User: The target is FAD assembly factor SdhE from Stappiaceae.

Target sequence: MTAENPNTAVEGPLDPRRKRILFRSTHRGIREMDILLGGFIRQHVASLEDDELDEVEAMLDIPDQELYAWMTGRTQVPAKWDTALFRRILEFRKQQVAG

Starting antibody Fv, numbered sequentially along each chain: VH: QVQLTESGPGLVAPSQSLSITCTVSGFNIEDRIFHWVRQPPGKGLEWLVVIKGNGKTYYNSALKSRLSISKDNSKSQVFLKMNSLQTDDTAMYYCARSFNMGYWGQGTTLTVSS VL: DIELTQSPATLSVTPGDSVSLSCRASQSIGSDLHWYQQKSHESPRLLIKYASTRESGIPSRFSGSGSGTDFTLSINSVETEDFGMYFCQQDDDALATFGGGTKLEIK

Folding the sequences together gives this model.
């Protein structure tokens, strides 16, 4: 298997890491999570920096029921996850629900 | 390329206070996560503090009465302040960034000696 | 506070050997355990995050396993560039701690 040609990276909008994150976030087990998390990632993954990609990758390993409970306010967001990126995702959800 | 560069006074007398700066280039530090970690000569790593993107801070419980972290977004700098220095505060001091501490500066040495 | 105990303190190996480094937490931390490498006169380098996820750019000979209280970093076929210190770190409750380290040295 040869390394990917640098010129093909220009043809694609996303690198392999971002493509995997996008795939994982849009193929969850709960439709509401596909819309909320998948929607945010679809809109923003190209512009997220490495720090933010690290957070998203960790977030994708959280069970959907637990993550959904935090996002809807049914349970409190743990201190570890009280981050600027998580707040952006919550704000994205509020805009989707209001619309 | 993003770089983290620590700078500080190098040598400080006991009982004095320390201010170390982490200067960040190539990266907007607003809403980002930064840590301070130290390593005494020949010893292991000791986590000191984190500042989260929302401004919340969490401190090593044994040291929290002597530590503070802050940042200046306009200067792209993160600051560690430590009071009441003793000789066992001698160490290499690192800043690190991200949720997982995946990115580290080269460190700056602090020696606490009379 | 959560304590991390690493063992052994020193591990002497010949290049080509496969090795395992142990980290034990004083209470369950789920999978919130991360592994770092530090070579002489260098900053720490993140190897494994969340017990088993390899950081980008880390060779596949490094792998992590475990959950709860017992964690292992494995290096399959040690190379000369792998010698140095290895630290585990946890941040389960937003307060981080490091283990005492394992020195991997040539012999």
């Amino acid at each position: 298997m040869t390394a990917e040609n640098p010129n093909t990276a220009v043809e694609g909008p996303l690198d392999p890491r971002r493509k995997r994150i996008l795939f994982r976030s849009t193929h969850r087990g709960i439709r509401e999570m596909d819309i909320l998390l998948g929607g945010f990632i679809r809109q923003h993954v190209a512009s997220l920096e490495d720090d933010e990609l690290d957070e998203v990758e960790a977030m994708l390993d959280i069970p959907d029921q637990e993550l959904y409970a935090w996002m809807t306010g049914r349970t409190q967001v743990p201190a570890k996850w009280d981050t600027a990126l998580f707040r952006r995702i919550l704000e994205f959800r509020k805009q989707q629900v209001a619309g | 390329q993003v770089q983290l560069t620590e700078s500080g006074p190098g040598l400080v007398a006991p009982s004095q206070s320390l201010s170390i700066t982490c200067t960040v280039s190539g990266f907007n530090i607003e809403d980002r996560i930064f840590h301070w970690v130290r390593q005494p000569p020949g010893k292991g790593l000791e986590w000191l503090v984190v500042i989260k993107g929302n401004g919340k801070t969490y401190y090593n419980s044994a040291l929290k009465s002597r530590l503070s972290i802050s940042k200046d977004n306009s200067k792209s700098q993160v600051f560690l302040k430590m009071n009441s220095l003793q000789t066992d505060d001698t160490a290499m001091y690192y800043c690190a960034r991200s949720f997982n501490m995946g990115y580290w500066g080269q460190g700056t040495t602090l020696t606490v000696s009379s | 506070d959560i304590e991390l105990t690493q063992s052994p303190a020193t591990l002497s190996v010949t290049p080509g050997d496969s090795v395992s480094l142990s980290c034990r937490a004083s209470q369950s931390i789920g999978s919130d355990l991360h592994w770092y490498q530090q070579k002489s006169h260098e900053s720490p380098r993140l190897l494994i995050k969340y017990a088993s996820t390899r950081e980008s750019g880390i060779p596949s000979r490094f792998s992590g396993s475990g959950s709860g209280t017992d964690f292992t970093l494995s290096i399959n076929s040690v190379e000369t560039e792998d010698f140095g210190m290895y630290f585990c770190q946890q941040d389960d409750d937003a307060l981080a701690t490091f283990g005492g380290g394992t020195k991997l040295e040539i012999k």

All structures and binding effects here are predicted, not measured.

Is the binder with heavy I33->V predicted to be weaker or stronger?

Model: Much weaker, so the starting design remains the current lead. Heavy I33, in CDR-H1, only grazes target E55 and T83, yet with valine the complex cannot be modelled reliably. Such faint contacts do not explain the loss; isoleucine may support the loop's shape.

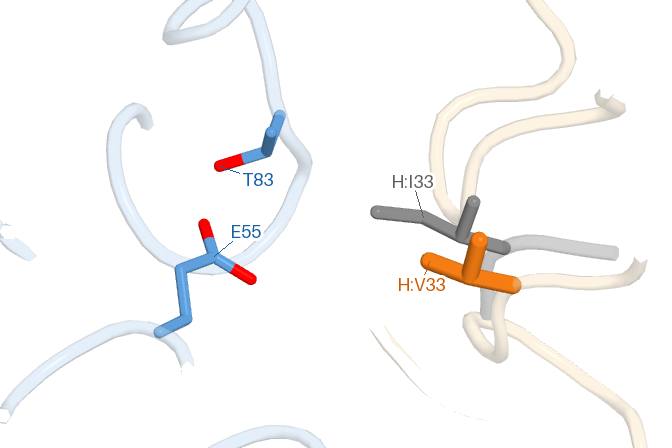
Heavy I33->V near target E55 and T83, with the old side chain gray, the new one orange and target residues blue. Each close-up shows one of several predicted models, with close polar atoms joined by dashes; a bond that most other predictions lack is treated as absent in the text.

User: Classify light K49->W plus light D91->E as likely affinity-enhancing, affinity-reducing or neutral.

Model: Strongly affinity-reducing in the prediction. Framework residue light K49 forms a salt bridge with target E57, though it lies near target R17. Light D91, in CDR-L3, pairs with target K80. The mutant has no dependable docked structure, so either the bulky, uncharged tryptophan or the longer acid could be responsible.

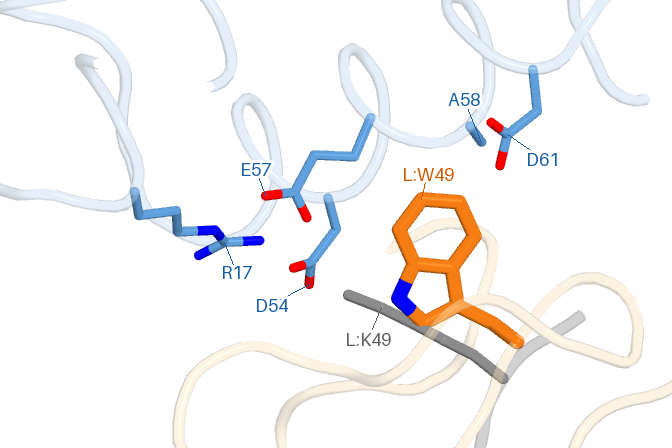
Light K49->W with target R17, D54, E57, A58 and D61.

User: True or false: heavy R97->Q with heavy Y103->M strengthens predicted binding.

Model: False; predicted binding gets far weaker. In CDR-H3, heavy R97 forms a salt bridge with target D51, while heavy Y103 skims target D50, D51 and D54. The mutant's placement is uncertain. Removing a positive charge beside this acidic patch is a plausible cause, but the two effects cannot be separated.

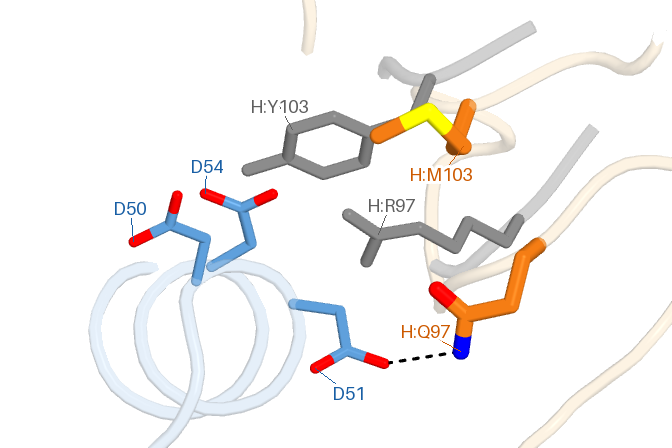
Heavy R97->Q and Y103->M with target D50, D51 and D54.

User: Weaker or stronger in the model: heavy K52->Q with light D92->Y?

Model: Stronger in the model, and this becomes the current lead. In CDR-H2, heavy K52 hydrogen-bonds to the backbone of target A79 and K80, whereas glutamine makes only light contact. Light 92, in CDR-L3, just brushes target K80 as either residue. Nearby, light D91 gains a backbone hydrogen bond to target K80, which may help, though neither mutation can be credited alone.

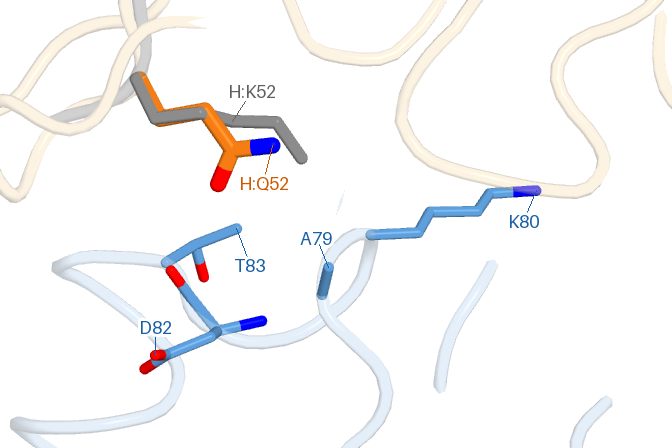
Heavy K52->Q with target A79, K80, D82 and T83.

User: How would you classify light Y50->Q plus light D91->N?

Model: Predicted affinity-enhancing, so both join the current lead. In CDR-L2, light Q50 rests against target A58 as tyrosine does, and adds a hydrogen bond to target D61. Light N91 gives up the salt bridge to target K80 but keeps the backbone hydrogen bond. The extra bond and the reduced negative charge may both suit this acidic surface.

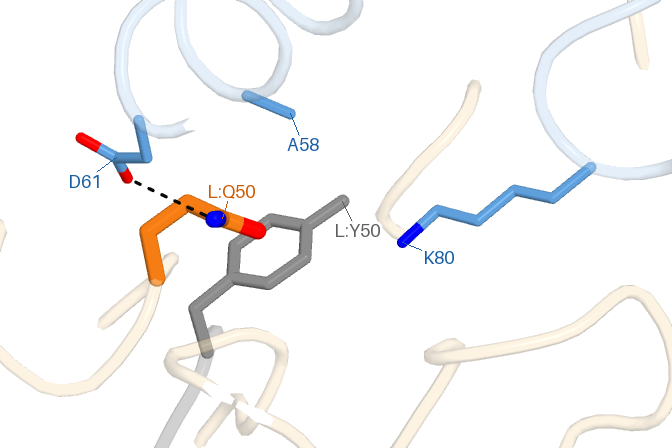
Light Y50->Q with target A58, D61 and K80.

User: True or false: heavy Q52->E improves modelled binding.

Model: False; modelled binding gets much weaker. In the current lead, heavy Q52 hydrogen-bonds to the backbone of target A79. Glutamate cannot donate that bond and merely grazes target T83. Salt bridges from heavy R32 to target E49 and heavy R97 to target D51 also disappear. An acid probably fits poorly near backbone carbonyls and target D82.

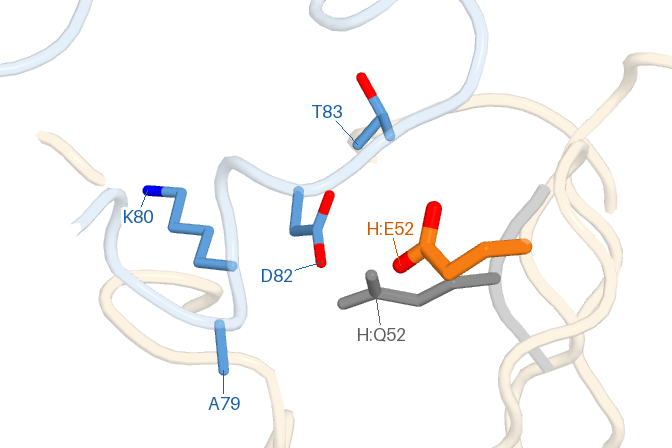
Heavy Q52->E with target A79, K80, D82 and T83.

User: Should the binder with heavy R32->T be weaker or stronger?

Model: Weaker, by prediction. Heavy R32, in CDR-H1, forms salt bridges with target E49 and E52 and lies against the latter. Short, neutral threonine manages only a faint contact with target D51, suggesting that this position needs reach and positive charge.

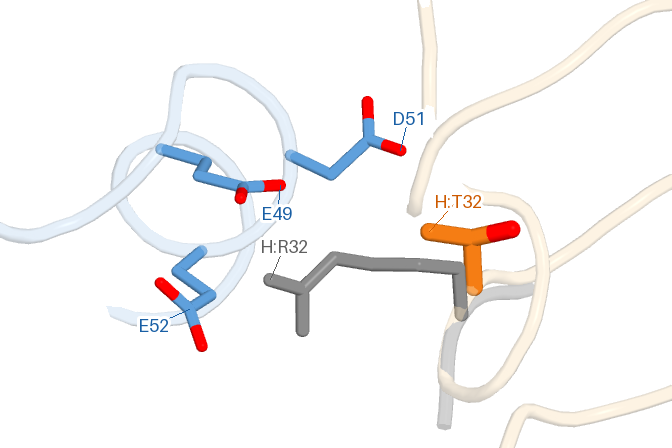
Heavy R32->T with target E49, D51 and E52.

User: Classify the expected effect of light N91->E.

Model: Strongly affinity-reducing, as computed. Glutamate keeps the backbone hydrogen bond to target K80 and packs against that lysine, but forms no salt bridge. Meanwhile, light Q50 loses its bond to target D61. Restoring negative charge here seems costly, even beside a lysine.

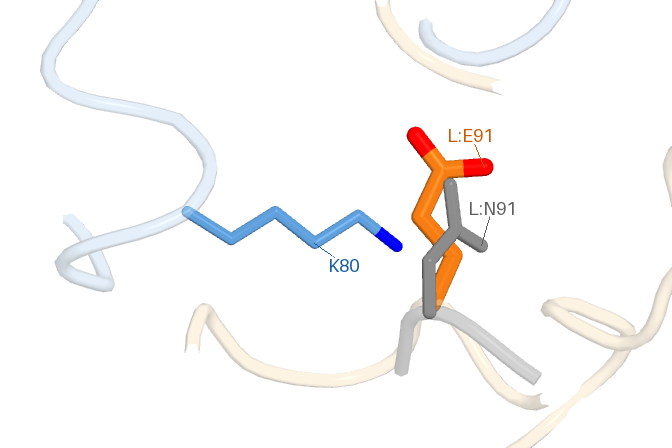
Light N91->E with target K80.

User: True or false: heavy K56->S with light Q50->Y strengthens predicted binding.

Model: False; predicted binding falls sharply. In CDR-H2, heavy K56 forms a salt bridge with target D82, while serine holds no lasting contact. Light Y50 still meets target A58 but lacks the bond to target D61, and light K49 loses a salt bridge to target D54. Any of these losses could contribute.

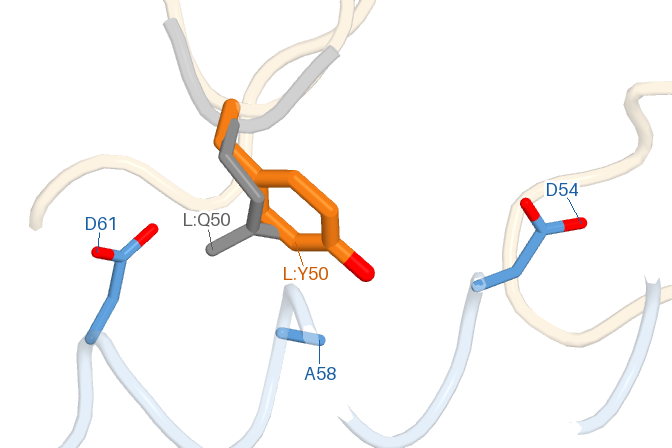
Light Q50->Y with target D54, A58 and D61.

User: Weaker or stronger in the model: heavy Y103->G?

Model: Neither; modelled binding is about the same, and tyrosine stays. In the current lead, heavy Y103 leans on target D50 and hydrogen-bonds to target D54. Glycine does neither, and heavy R32 loses its salt bridge to target E49. These contacts appear dispensable.

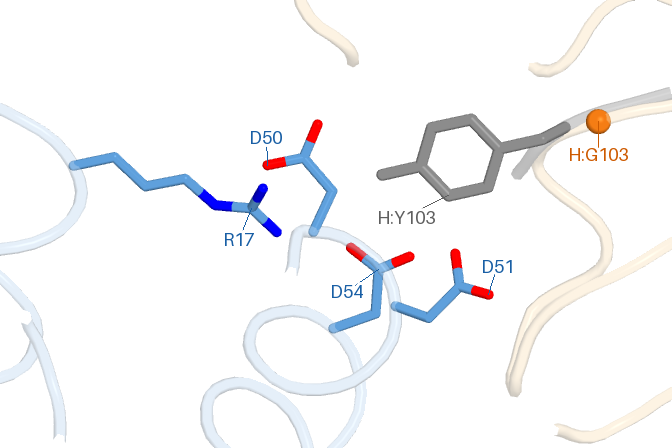
Heavy Y103->G with target R17, D50, D51 and D54.

User: Which class does heavy N54->E fall into?

Model: Predicted affinity-enhancing, making this the current lead. Heavy N54, in CDR-H2, hydrogen-bonds to the side chain and backbone of target D82. Glutamate instead packs against target R87 and forms a salt bridge with it, while heavy Q52 picks up a bond to the backbone of target D82. This acid probably works because it reaches a positive partner.

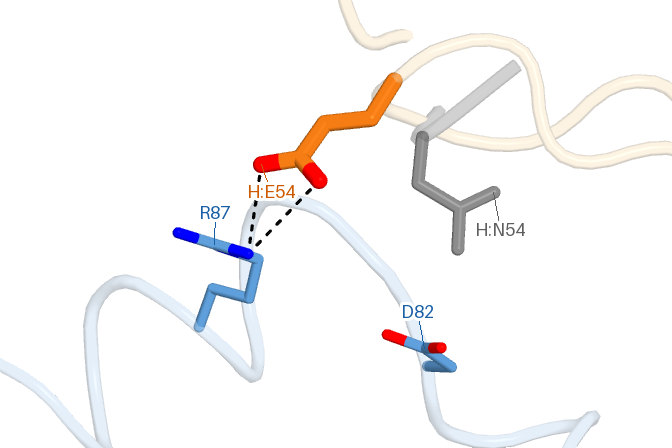
Heavy N54->E with target D82 and R87.

User: True or false: heavy S98->G strengthens computed binding.

Model: False; computed binding is essentially unchanged, and serine stays. Heavy S98, in CDR-H3, sits against target D51 and hydrogen-bonds to target D54; glycine keeps only slight contact with target D51. Heavy F27's packing on target D51 and light K49's salt bridge to target E57 also go. The contacts do not explain why this costs so little.

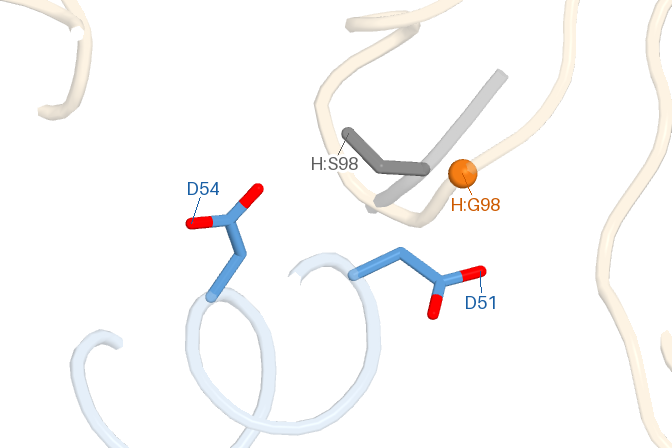
Heavy S98->G with target D51 and D54.

User: With heavy E54 in place, is heavy K56->S plus light Q50->Y predicted weaker or stronger?

Model: Weaker, though the predicted drop is smaller than before. Heavy S56 now hydrogen-bonds to target R87, but that apparently cannot offset losing lysine's packing and salt bridge with target D82, along with glutamine's bond to target D61. Heavy F27 also lets go of target D51, and heavy S98 of target D54.

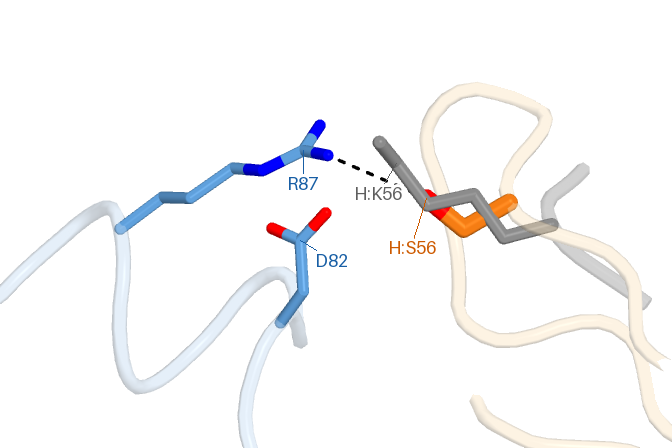
Heavy K56->S with target D82 and R87.

User: Classify heavy S98->G combined with light G30->S.

Model: Neutral in the prediction, so the current lead stands. Heavy G98 again loses the bond to target D54 and most contact with target D51. Light 30, in CDR-L1, makes no persistent target contact as glycine or serine, which may be why it changes little.

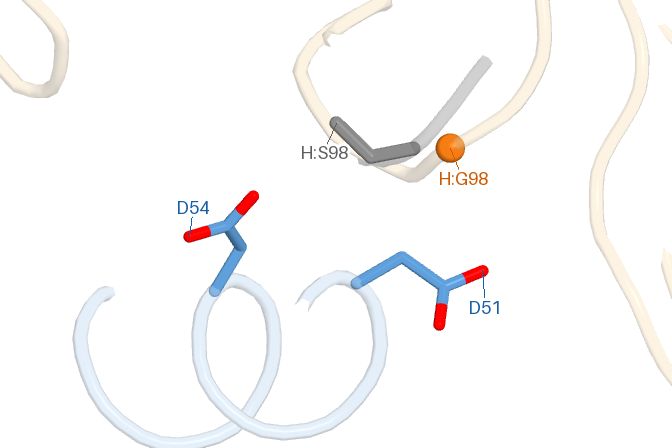
Heavy S98->G beside target D51 and D54.

User: True or false: heavy G102->S with light Q50->Y improves predicted binding.

Model: False; predicted binding gets weaker. In CDR-H3, heavy S102 adds a hydrogen bond to target D54 where glycine has no stable contact. Light Y50 keeps the packing on target A58 but again forfeits the bond to target D61. Every mutant restoring this tyrosine fares worse, which points to glutamine's value, although each carries a second mutation.

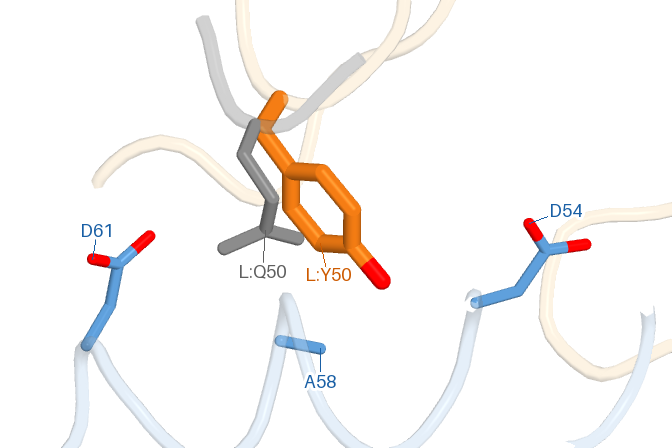
Light Q50->Y beside target D54, A58 and D61.

User: Which design is best overall, and what does this target want from a binder?

Model: The best carries heavy K52->Q and N54->E with light Y50->Q, D91->N and D92->Y. It is predicted to bind far better than the starting design, with a confidently modelled interface.

Final sequence: VH: QVQLTESGPGLVAPSQSLSITCTVSGFNIEDRIFHWVRQPPGKGLEWLVVIQGEGKTYYNSALKSRLSISKDNSKSQVFLKMNSLQTDDTAMYYCARSFNMGYWGQGTTLTVSS VL: DIELTQSPATLSVTPGDSVSLSCRASQSIGSDLHWYQQKSHESPRLLIKQASTRESGIPSRFSGSGSGTDFTLSINSVETEDFGMYFCQQNYDALATFGGGTKLEIK

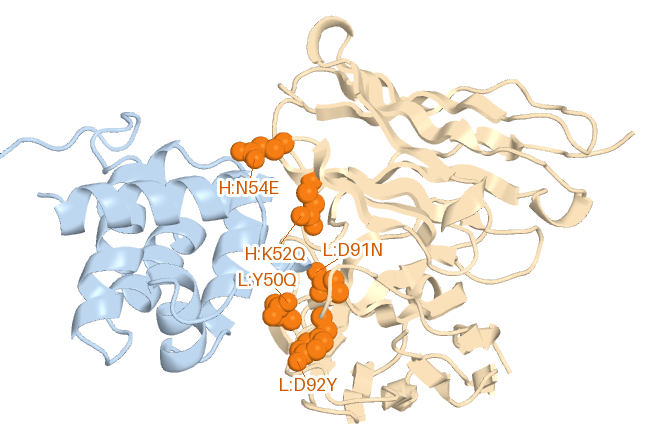
The final complex, with the target pale blue, the binder pale orange and side chains that differ from the start as orange spheres.

The predictions favor positive side chains facing the target's acids: heavy R32 at target E52 and, less certainly, heavy K56 at target D82 and light K49 at target D54 and E57. They favor neutral amides at heavy 52 for the backbone of target A79 and D82, at light 50 for target D61, and at light 91 beside target K80. Acids find partners where heavy E54 meets target R87 and light D32 meets target K80. Aromatic heavy F99, never mutated, packs against target E55, A58, K80 and W81.

Heavy 98 and 103 each tolerate glycine. The predictions argue against glutamate at heavy 52 or light 91, against shortening heavy I33 or R32, and, from paired mutations only, against replacing heavy R97 or returning tyrosine to light 50.